Researcher: An aspartate on a target loop, held between two binder arginines, marks this site on a bacterial cupin type-2 domain-containing protein.

The target: MKNFLLISLLGILGLSACQTNQETSTVAQPSSELLIESHLSWNGDSLPAYPEGKPKISIVKVTIPPQAELPKHYHPVINAGVLLKGELTVIDSKGNTLHMKAGDPIVETVNLIHYGKNEGDEPVEIIVVYAGTDGNEIVVKETGETEIHH

The starting minibinder, 84 residues long: GPTMEEQRQLIRMYGRQLDALTQQLKDSKGAPDAERASIRAQMRAVNKAQVDSAWDLFDQSEASGDPSLVTEEDKNVNLAFGFV

Computed backbone of the complex, before any changes:
Amino acid sequence: MKNFLLISLLGILGLSACQTNQETSTVAQPSSELLIESHLSWNGDSLPAYPEGKPKISIVKVTIPPQAELPKHYHPVINAGVLLKGELTVIDSKGNTLHMKAGDPIVETVNLIHYGKNEGDEPVEIIVVYAGTDGNEIVVKETGETEIHH
Amino acid sequence: GPTMEEQRQLIRMYGRQLDALTQQLKDSKGAPDAERASIRAQMRAVNKAQVDSAWDLFDQSEASGDPSLVTEEDKNVNLAFGFV
Repeated sequence: MKNFLLISLLGILGLSACQTNQETSTVAQPSSELLIESHLSWNGDSLPAYPEGKPKISIVKVTIPPQAELPKHYHPVINAGVLLKGELTVIDSKGNTLHMKAGDPIVETVNLIHYGKNEGDEPVEIIVVYAGTDGNEIVVKETGETEIHH
Repeated sequence: GPTMEEQRQLIRMYGRQLDALTQQLKDSKGAPDAERASIRAQMRAVNKAQVDSAWDLFDQSEASGDPSLVTEEDKNVNLAFGFV
């Protein structure tokens, strides 16, 4: 898809006259594209095993306003997503940074503090799937536990 | 400090402010760079205030030890602020 459009964009500048061979018309048909398949989170950490227990899938659409920086947090369960709109920067507590554009997949970190920010002028929209179980939280905020006094 | 319900109201108010600022930034396309930078700075300030309110709401709910004080809206806020 992108390659065909890219060739069309790059070759259309007069070179497409050389493709006056009618595009053997591509027939509309089912197709697929593997966006990501990995044993690793985006930062290179190994994913944990799937947990035991009654499974519970959560699919969340998150919208992040322009210029917003989200709180630091972690996910105790495997999660992955696809950025629908905008550009998102993800930063983990090990100092790794991921820059995402619309259409990009992510296999997020598990049990590692991280956060996202929208440094752009447009809203970010991202769909995230959490592969959890009953009784597991899917997002845990960093609480500063060592700073809380009783 | 603000109660849990007062923090819910603040989070909503900041959300409305962010919506308005987002539209203002969109409408300012072509305006001077200084004007657009000022809008962005306001958005960052409102975002920080909203995050602080969300943290305090979360901290109060944890300190209470009572899960019945957590609304469905609170759960959605926690999800939105806890995502990357």

Modeller: The structures and binding effects I describe are all model predictions, and experiments might show something different.

Researcher: In the binder's second helix, M43 rests against target P66 and Q67. What is the expected outcome of M43→W?

Modeller: Probably much weaker binding. The mutant has no reliably predicted placement on the target, which suggests that tryptophan is too bulky beside this loop.

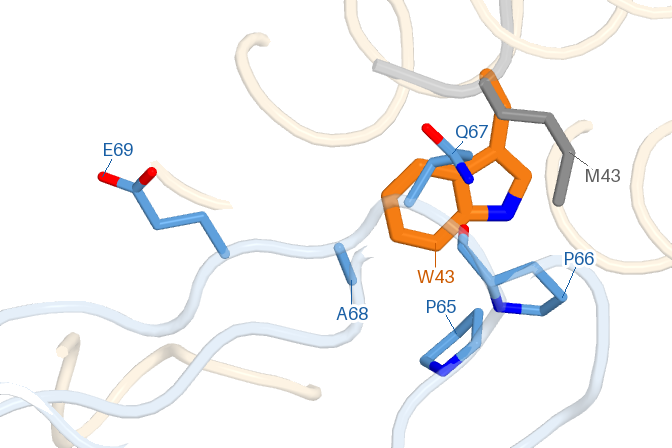
M43→W laid onto the earlier pose, with the old side chain gray, the new one orange and target P65 to E69 blue. Dashes in these pictures mark polar contacts in a single prediction; the text counts only contacts that most of the models share.

Researcher: Binder R36 forms a salt bridge with target D121, and binder A80 grazes target V62 and L70. Does R36→T with A80→Y lose affinity?

Modeller: No, predicted affinity is preserved. Neither new residue keeps a steady contact, but the binder shifts and its D59 pairs with target K141, perhaps offsetting the lost bridge.

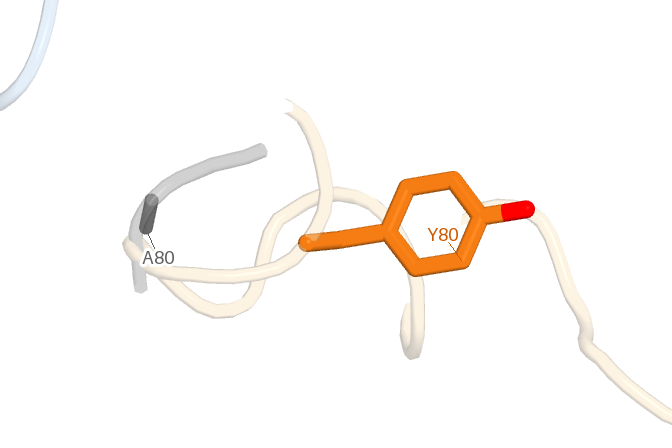
A80→Y, with the old binder laid onto the new pose and no target residue close enough to draw.

Researcher: Binder N47 touches target A68 and hydrogen-bonds to the E69 backbone. Is binding stronger or weaker with N47→V?

Modeller: Neither; it is predicted to be about equal. Valine keeps the A68 contact without the hydrogen bond, so that bond seems dispensable here.

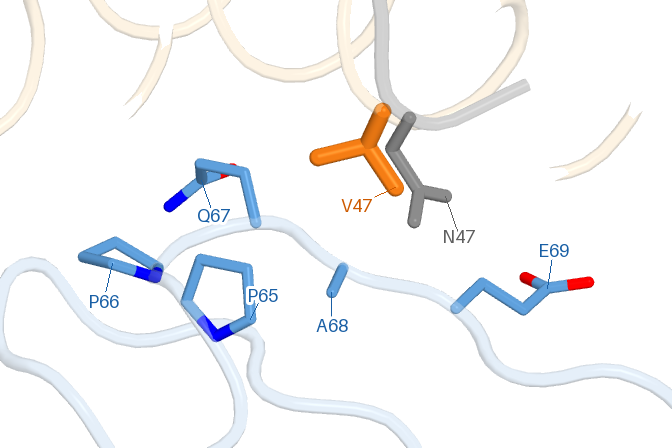
N47→V beside target P65 to E69.

Researcher: L69, in a binder loop, has no lasting target contact. What should I expect from L69→A?

Modeller: Probably unchanged binding. Alanine makes no contact either. The pose shifts, and binder G82 trades its backbone hydrogen bond to target H73 for one to K141, apparently at little net cost.

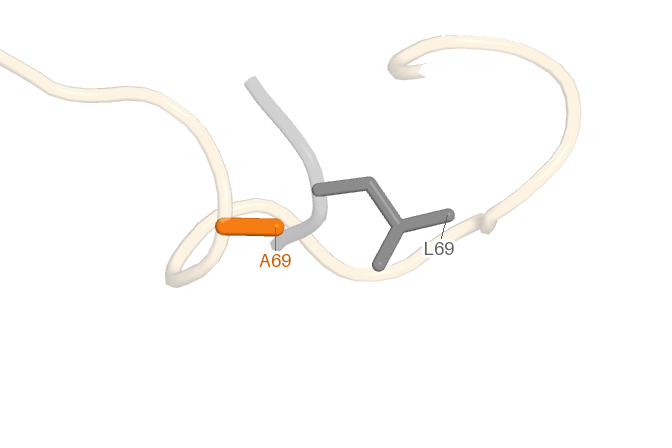
L69→A, with no target residue close enough to draw.

Researcher: Binder R40, in the second helix, lies against target Q67 and forms a salt bridge with D121. Does R40→P lose affinity?

Modeller: Yes, predicted affinity falls sharply. Proline still touches Q67, but the bridge goes and the binder shifts. Proline also lacks the backbone NH a helix needs, so both lost charge and helix strain may contribute.

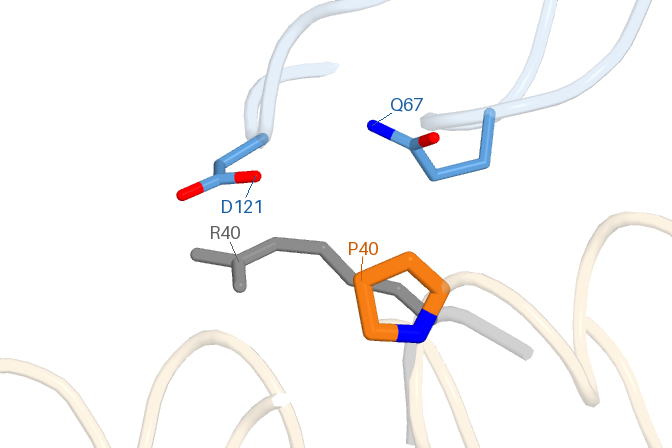
R40→P with target Q67 and D121.

Researcher: Further along that helix, W55 leans on target K141, E142 and T143. Stronger or weaker with W55→R?

Modeller: About equal in the predictions. Arginine gives up that packing and puts its positive charge near K141. The contacts don't explain why this is tolerated.

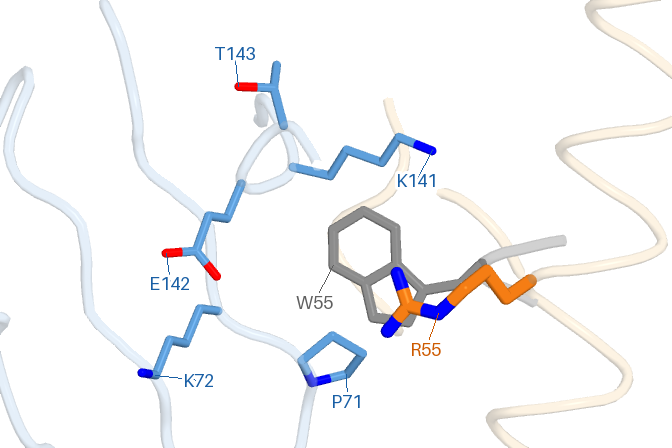
W55→R near target P71, K141, E142 and T143.

Researcher: F81, in the binder's third helix, sits against target P71. What is the expected outcome of F81→L?

Modeller: Probably improved binding, and this mutant replaces the start as the running best. Leucine still meets P71 and may fit its ring more comfortably. Binder N47 also moves its hydrogen bond from the backbone of target E69 to that of P66.

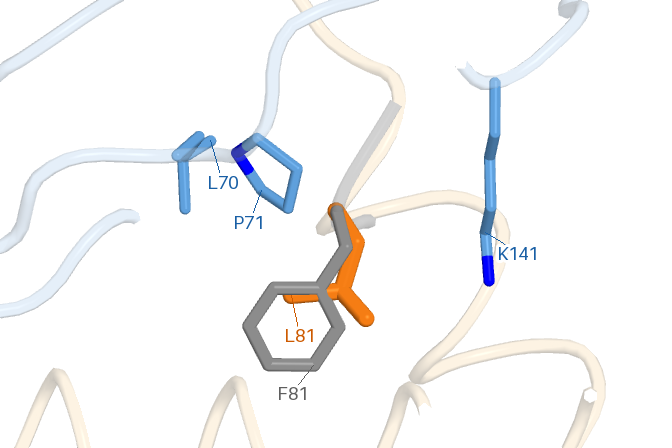
F81→L with target L70, P71 and K141.

Researcher: L18, in the binder's first helix, just brushes target P65. Does adding L18→F cost affinity?

Modeller: Yes, the computed loss is large. Phenylalanine presses against P65, and binder N47 switches back to target E69. The larger ring may disturb how the helices sit on this loop.

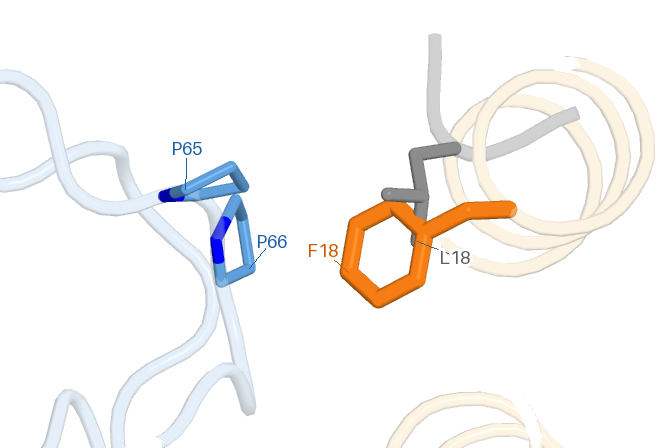
L18→F beside target P65 and P66.

Researcher: Binder D56, in the second helix, has no steady partner on the target. Stronger or weaker with D56→Y?

Modeller: Neither, as modelled. Tyrosine finds no partner either, which probably explains the indifference.

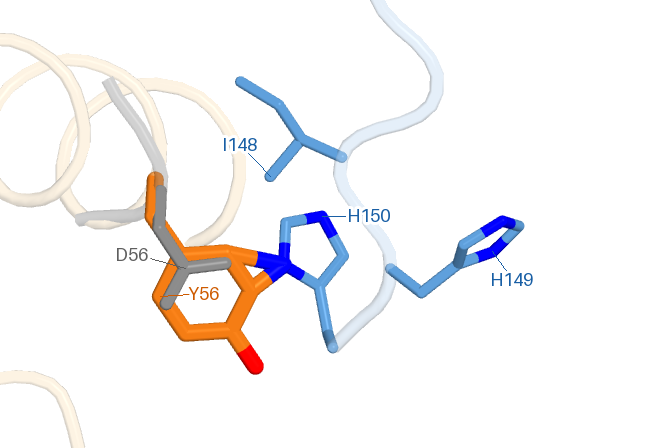
D56→Y with target I148, H149 and H150.

Researcher: P2, near the binder's N-terminus, also lacks a stable target contact. What is expected of P2→L?

Modeller: Probably no change in binding. Leucine likewise stays unengaged, so this position seems to lie outside the interface.

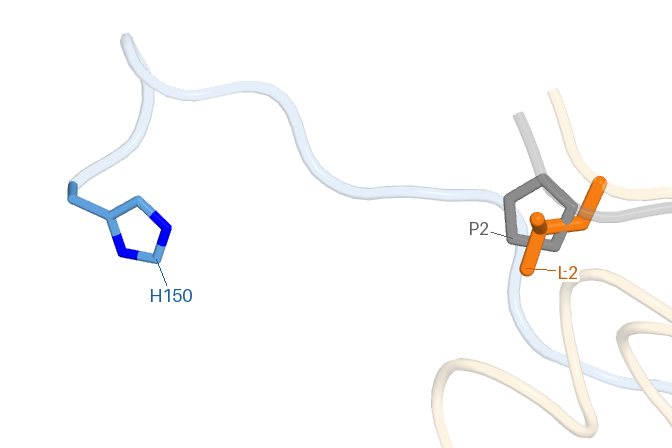
P2→L with target H150.

Researcher: Binder N47 now bonds to the target's P66 backbone and touches A68, while binder L81 meets target P71. Does N47→Q with L81→Q lose affinity?

Modeller: Yes, predicted affinity drops. Q47 keeps A68 and bonds to the target's E69 backbone, and Q81 stays on P71. A polar amide may suit that nonpolar ring poorly, but the two mutations' effects can't be separated.

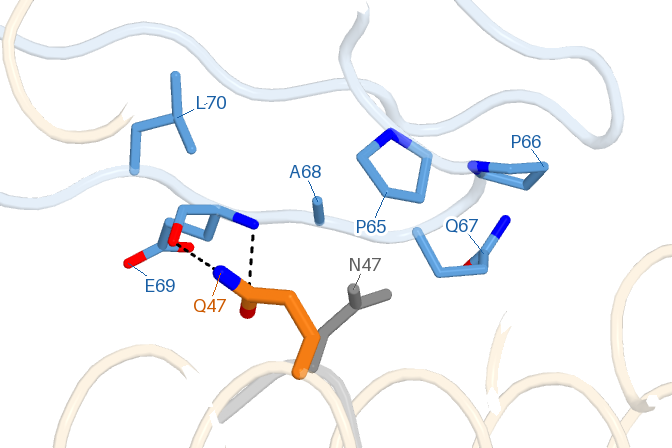
N47→Q beside target P65 to L70.

Researcher: In the running best, F83 in the binder's tail nestles among target V60, V62, Y130 and V139. Stronger or weaker with F83→M?

Modeller: Neither; expected binding is similar. Methionine leaves that pocket and only skims target K141. New contacts from binder L79, G82 and V84, to target I138, K141 and E137 respectively, may compensate.

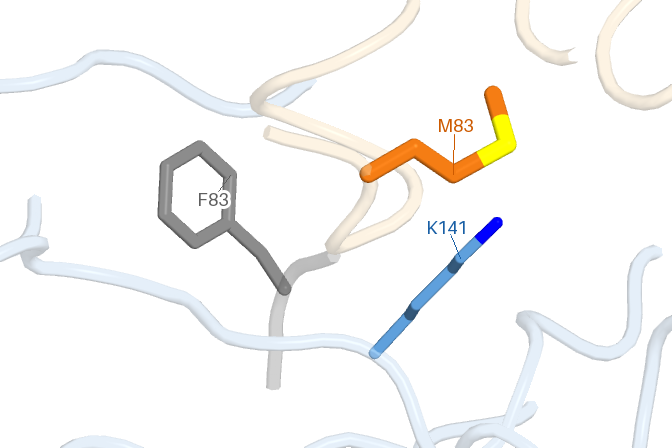
F83→M near target K141, with the old binder laid onto the new pose.

Researcher: With binder L81 on target P71 and binder F83 in that pocket, what is the expected outcome of L81→K plus F83→G?

Modeller: Probably greatly diminished binding. Lysine leaves P71 and scarcely reaches target V60 and I138, while glycine offers just a backbone hydrogen bond to target Y130. Losing nonpolar packing at both positions is a plausible cause, though neither mutation can be blamed alone.

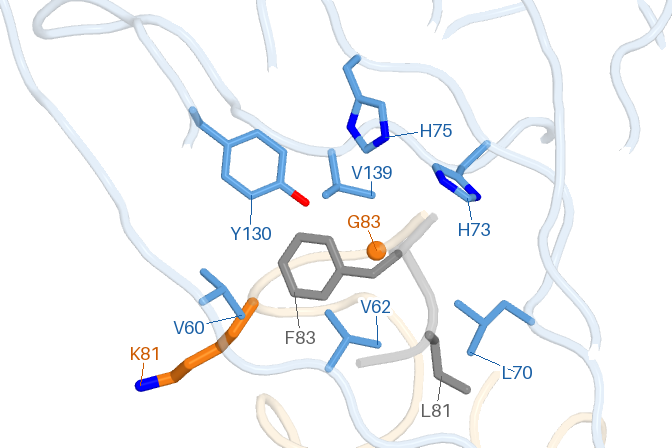
F83→G and L81→K among target residues including V60, V62, Y130 and V139.

Researcher: Take binder F83 again, against target V60, V62, Y130 and V139. Does F83→A lose affinity?

Modeller: No, it gains predicted affinity and joins F81→L in the running best. Alanine touches V62, while binder L79 gains packing against target I138 and binder V84 against target G116. A small side chain may let its neighbours settle more closely.

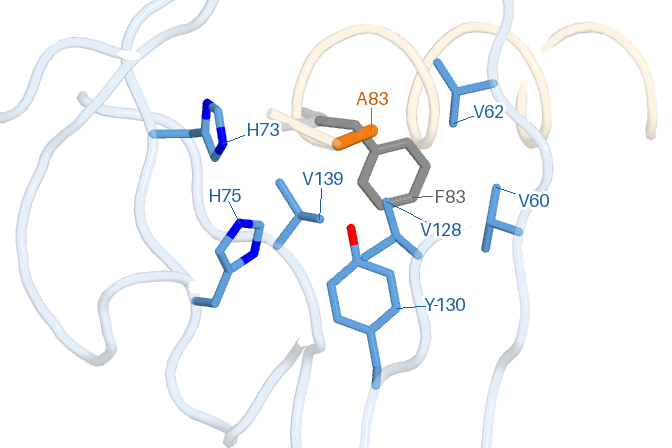
F83→A with target residues including V60, V62, Y130 and V139.

Researcher: The binder's V84 now contacts target L88, G116 and I126, with a backbone hydrogen bond to G116. Stronger or weaker with V84→Y?

Modeller: Much weaker, by prediction. Tyrosine retains only L88, and the backbone bond is gone. Its ring is probably too large for the space valine occupies against these strands.

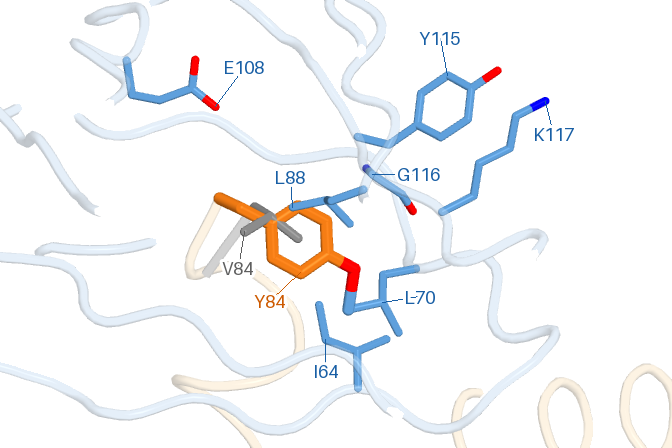
V84→Y near target residues including L88, Y115 and G116.

Researcher: Binder A83 rests on target V62. What should I expect from A83→Q?

Modeller: Probably diminished binding, even though glutamine keeps V62 and adds packing and a hydrogen bond with target Y130. Burying a polar amide among valines may cost more than that bond repays.

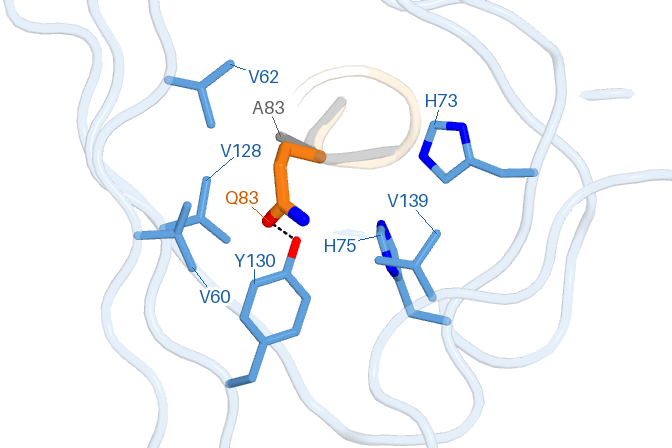
A83→Q with target residues including V60, V62, V128 and Y130.

Researcher: Binder M43 lies against target P66 and Q67, and binder W55 now against target P71 and K141. Does M43→L with W55→L lose affinity?

Modeller: No, modelled affinity rises, and both mutations are carried forward. L43 touches Q67, and L55 keeps P71 and K141. Binder T22 gains contact with target P66 and P123, and binder N78 hydrogen-bonds to K141, which loses its salt bridge to binder D59. The compact leucines may seat the helices better, but neither can take the credit alone.

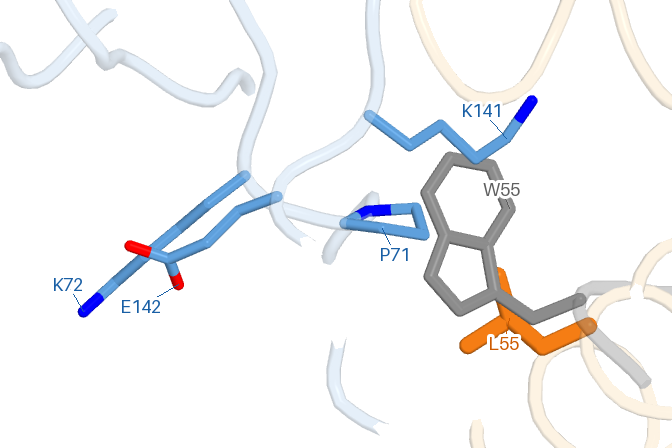
W55→L with target P71, K72, K141 and E142.

Researcher: Which design is best overall?

Modeller: The one combining M43→L, W55→L, F81→L and F83→A. It is predicted to bind far better than the start, and its interface is modelled with confidence.

Its sequence: GPTMEEQRQLIRMYGRQLDALTQQLKDSKGAPDAERASIRAQLRAVNKAQVDSALDLFDQSEASGDPSLVTEEDKNVNLALGAV

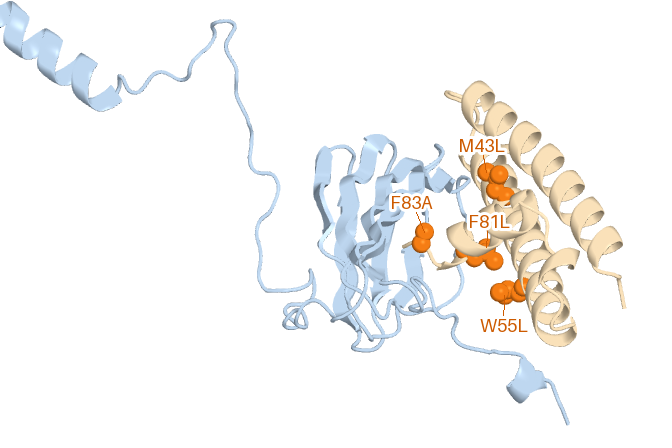
The whole final complex, with the target pale blue, the binder pale orange and the side chains that differ from the start as orange spheres.

Researcher: What does this target want from a binder?

Modeller: The predictions favor moderately sized nonpolar side chains along the target's proline-rich loop: binder L18 on P65, L43 on Q67, and V51, L55 and L81 around P71. They also favor positive charge beside target D121, supplied by binder R40 and R36, although R36 seems replaceable in a double mutant. Binder R44 and N47 add hydrogen bonds to the proline-rich loop, with valine tolerated at 47.

Toward the strands, they favor a compact tail that bonds through its backbone. Binder G82, A83 and V84 hydrogen-bond to target H73, Y130 and G116 respectively, with the alanine against target V62 and the valine against target L88 and I126. Nearby, binder L79 covers target V60 and I138.

On the binder, the predictions argue against aromatic bulk at 18, 43 and 84, proline at 40 and glutamine at 83. Polar residues at 81 also look unfavorable, though that evidence comes only from double mutants. At this site, a snug fit tends to give better predicted binding than a bigger side chain.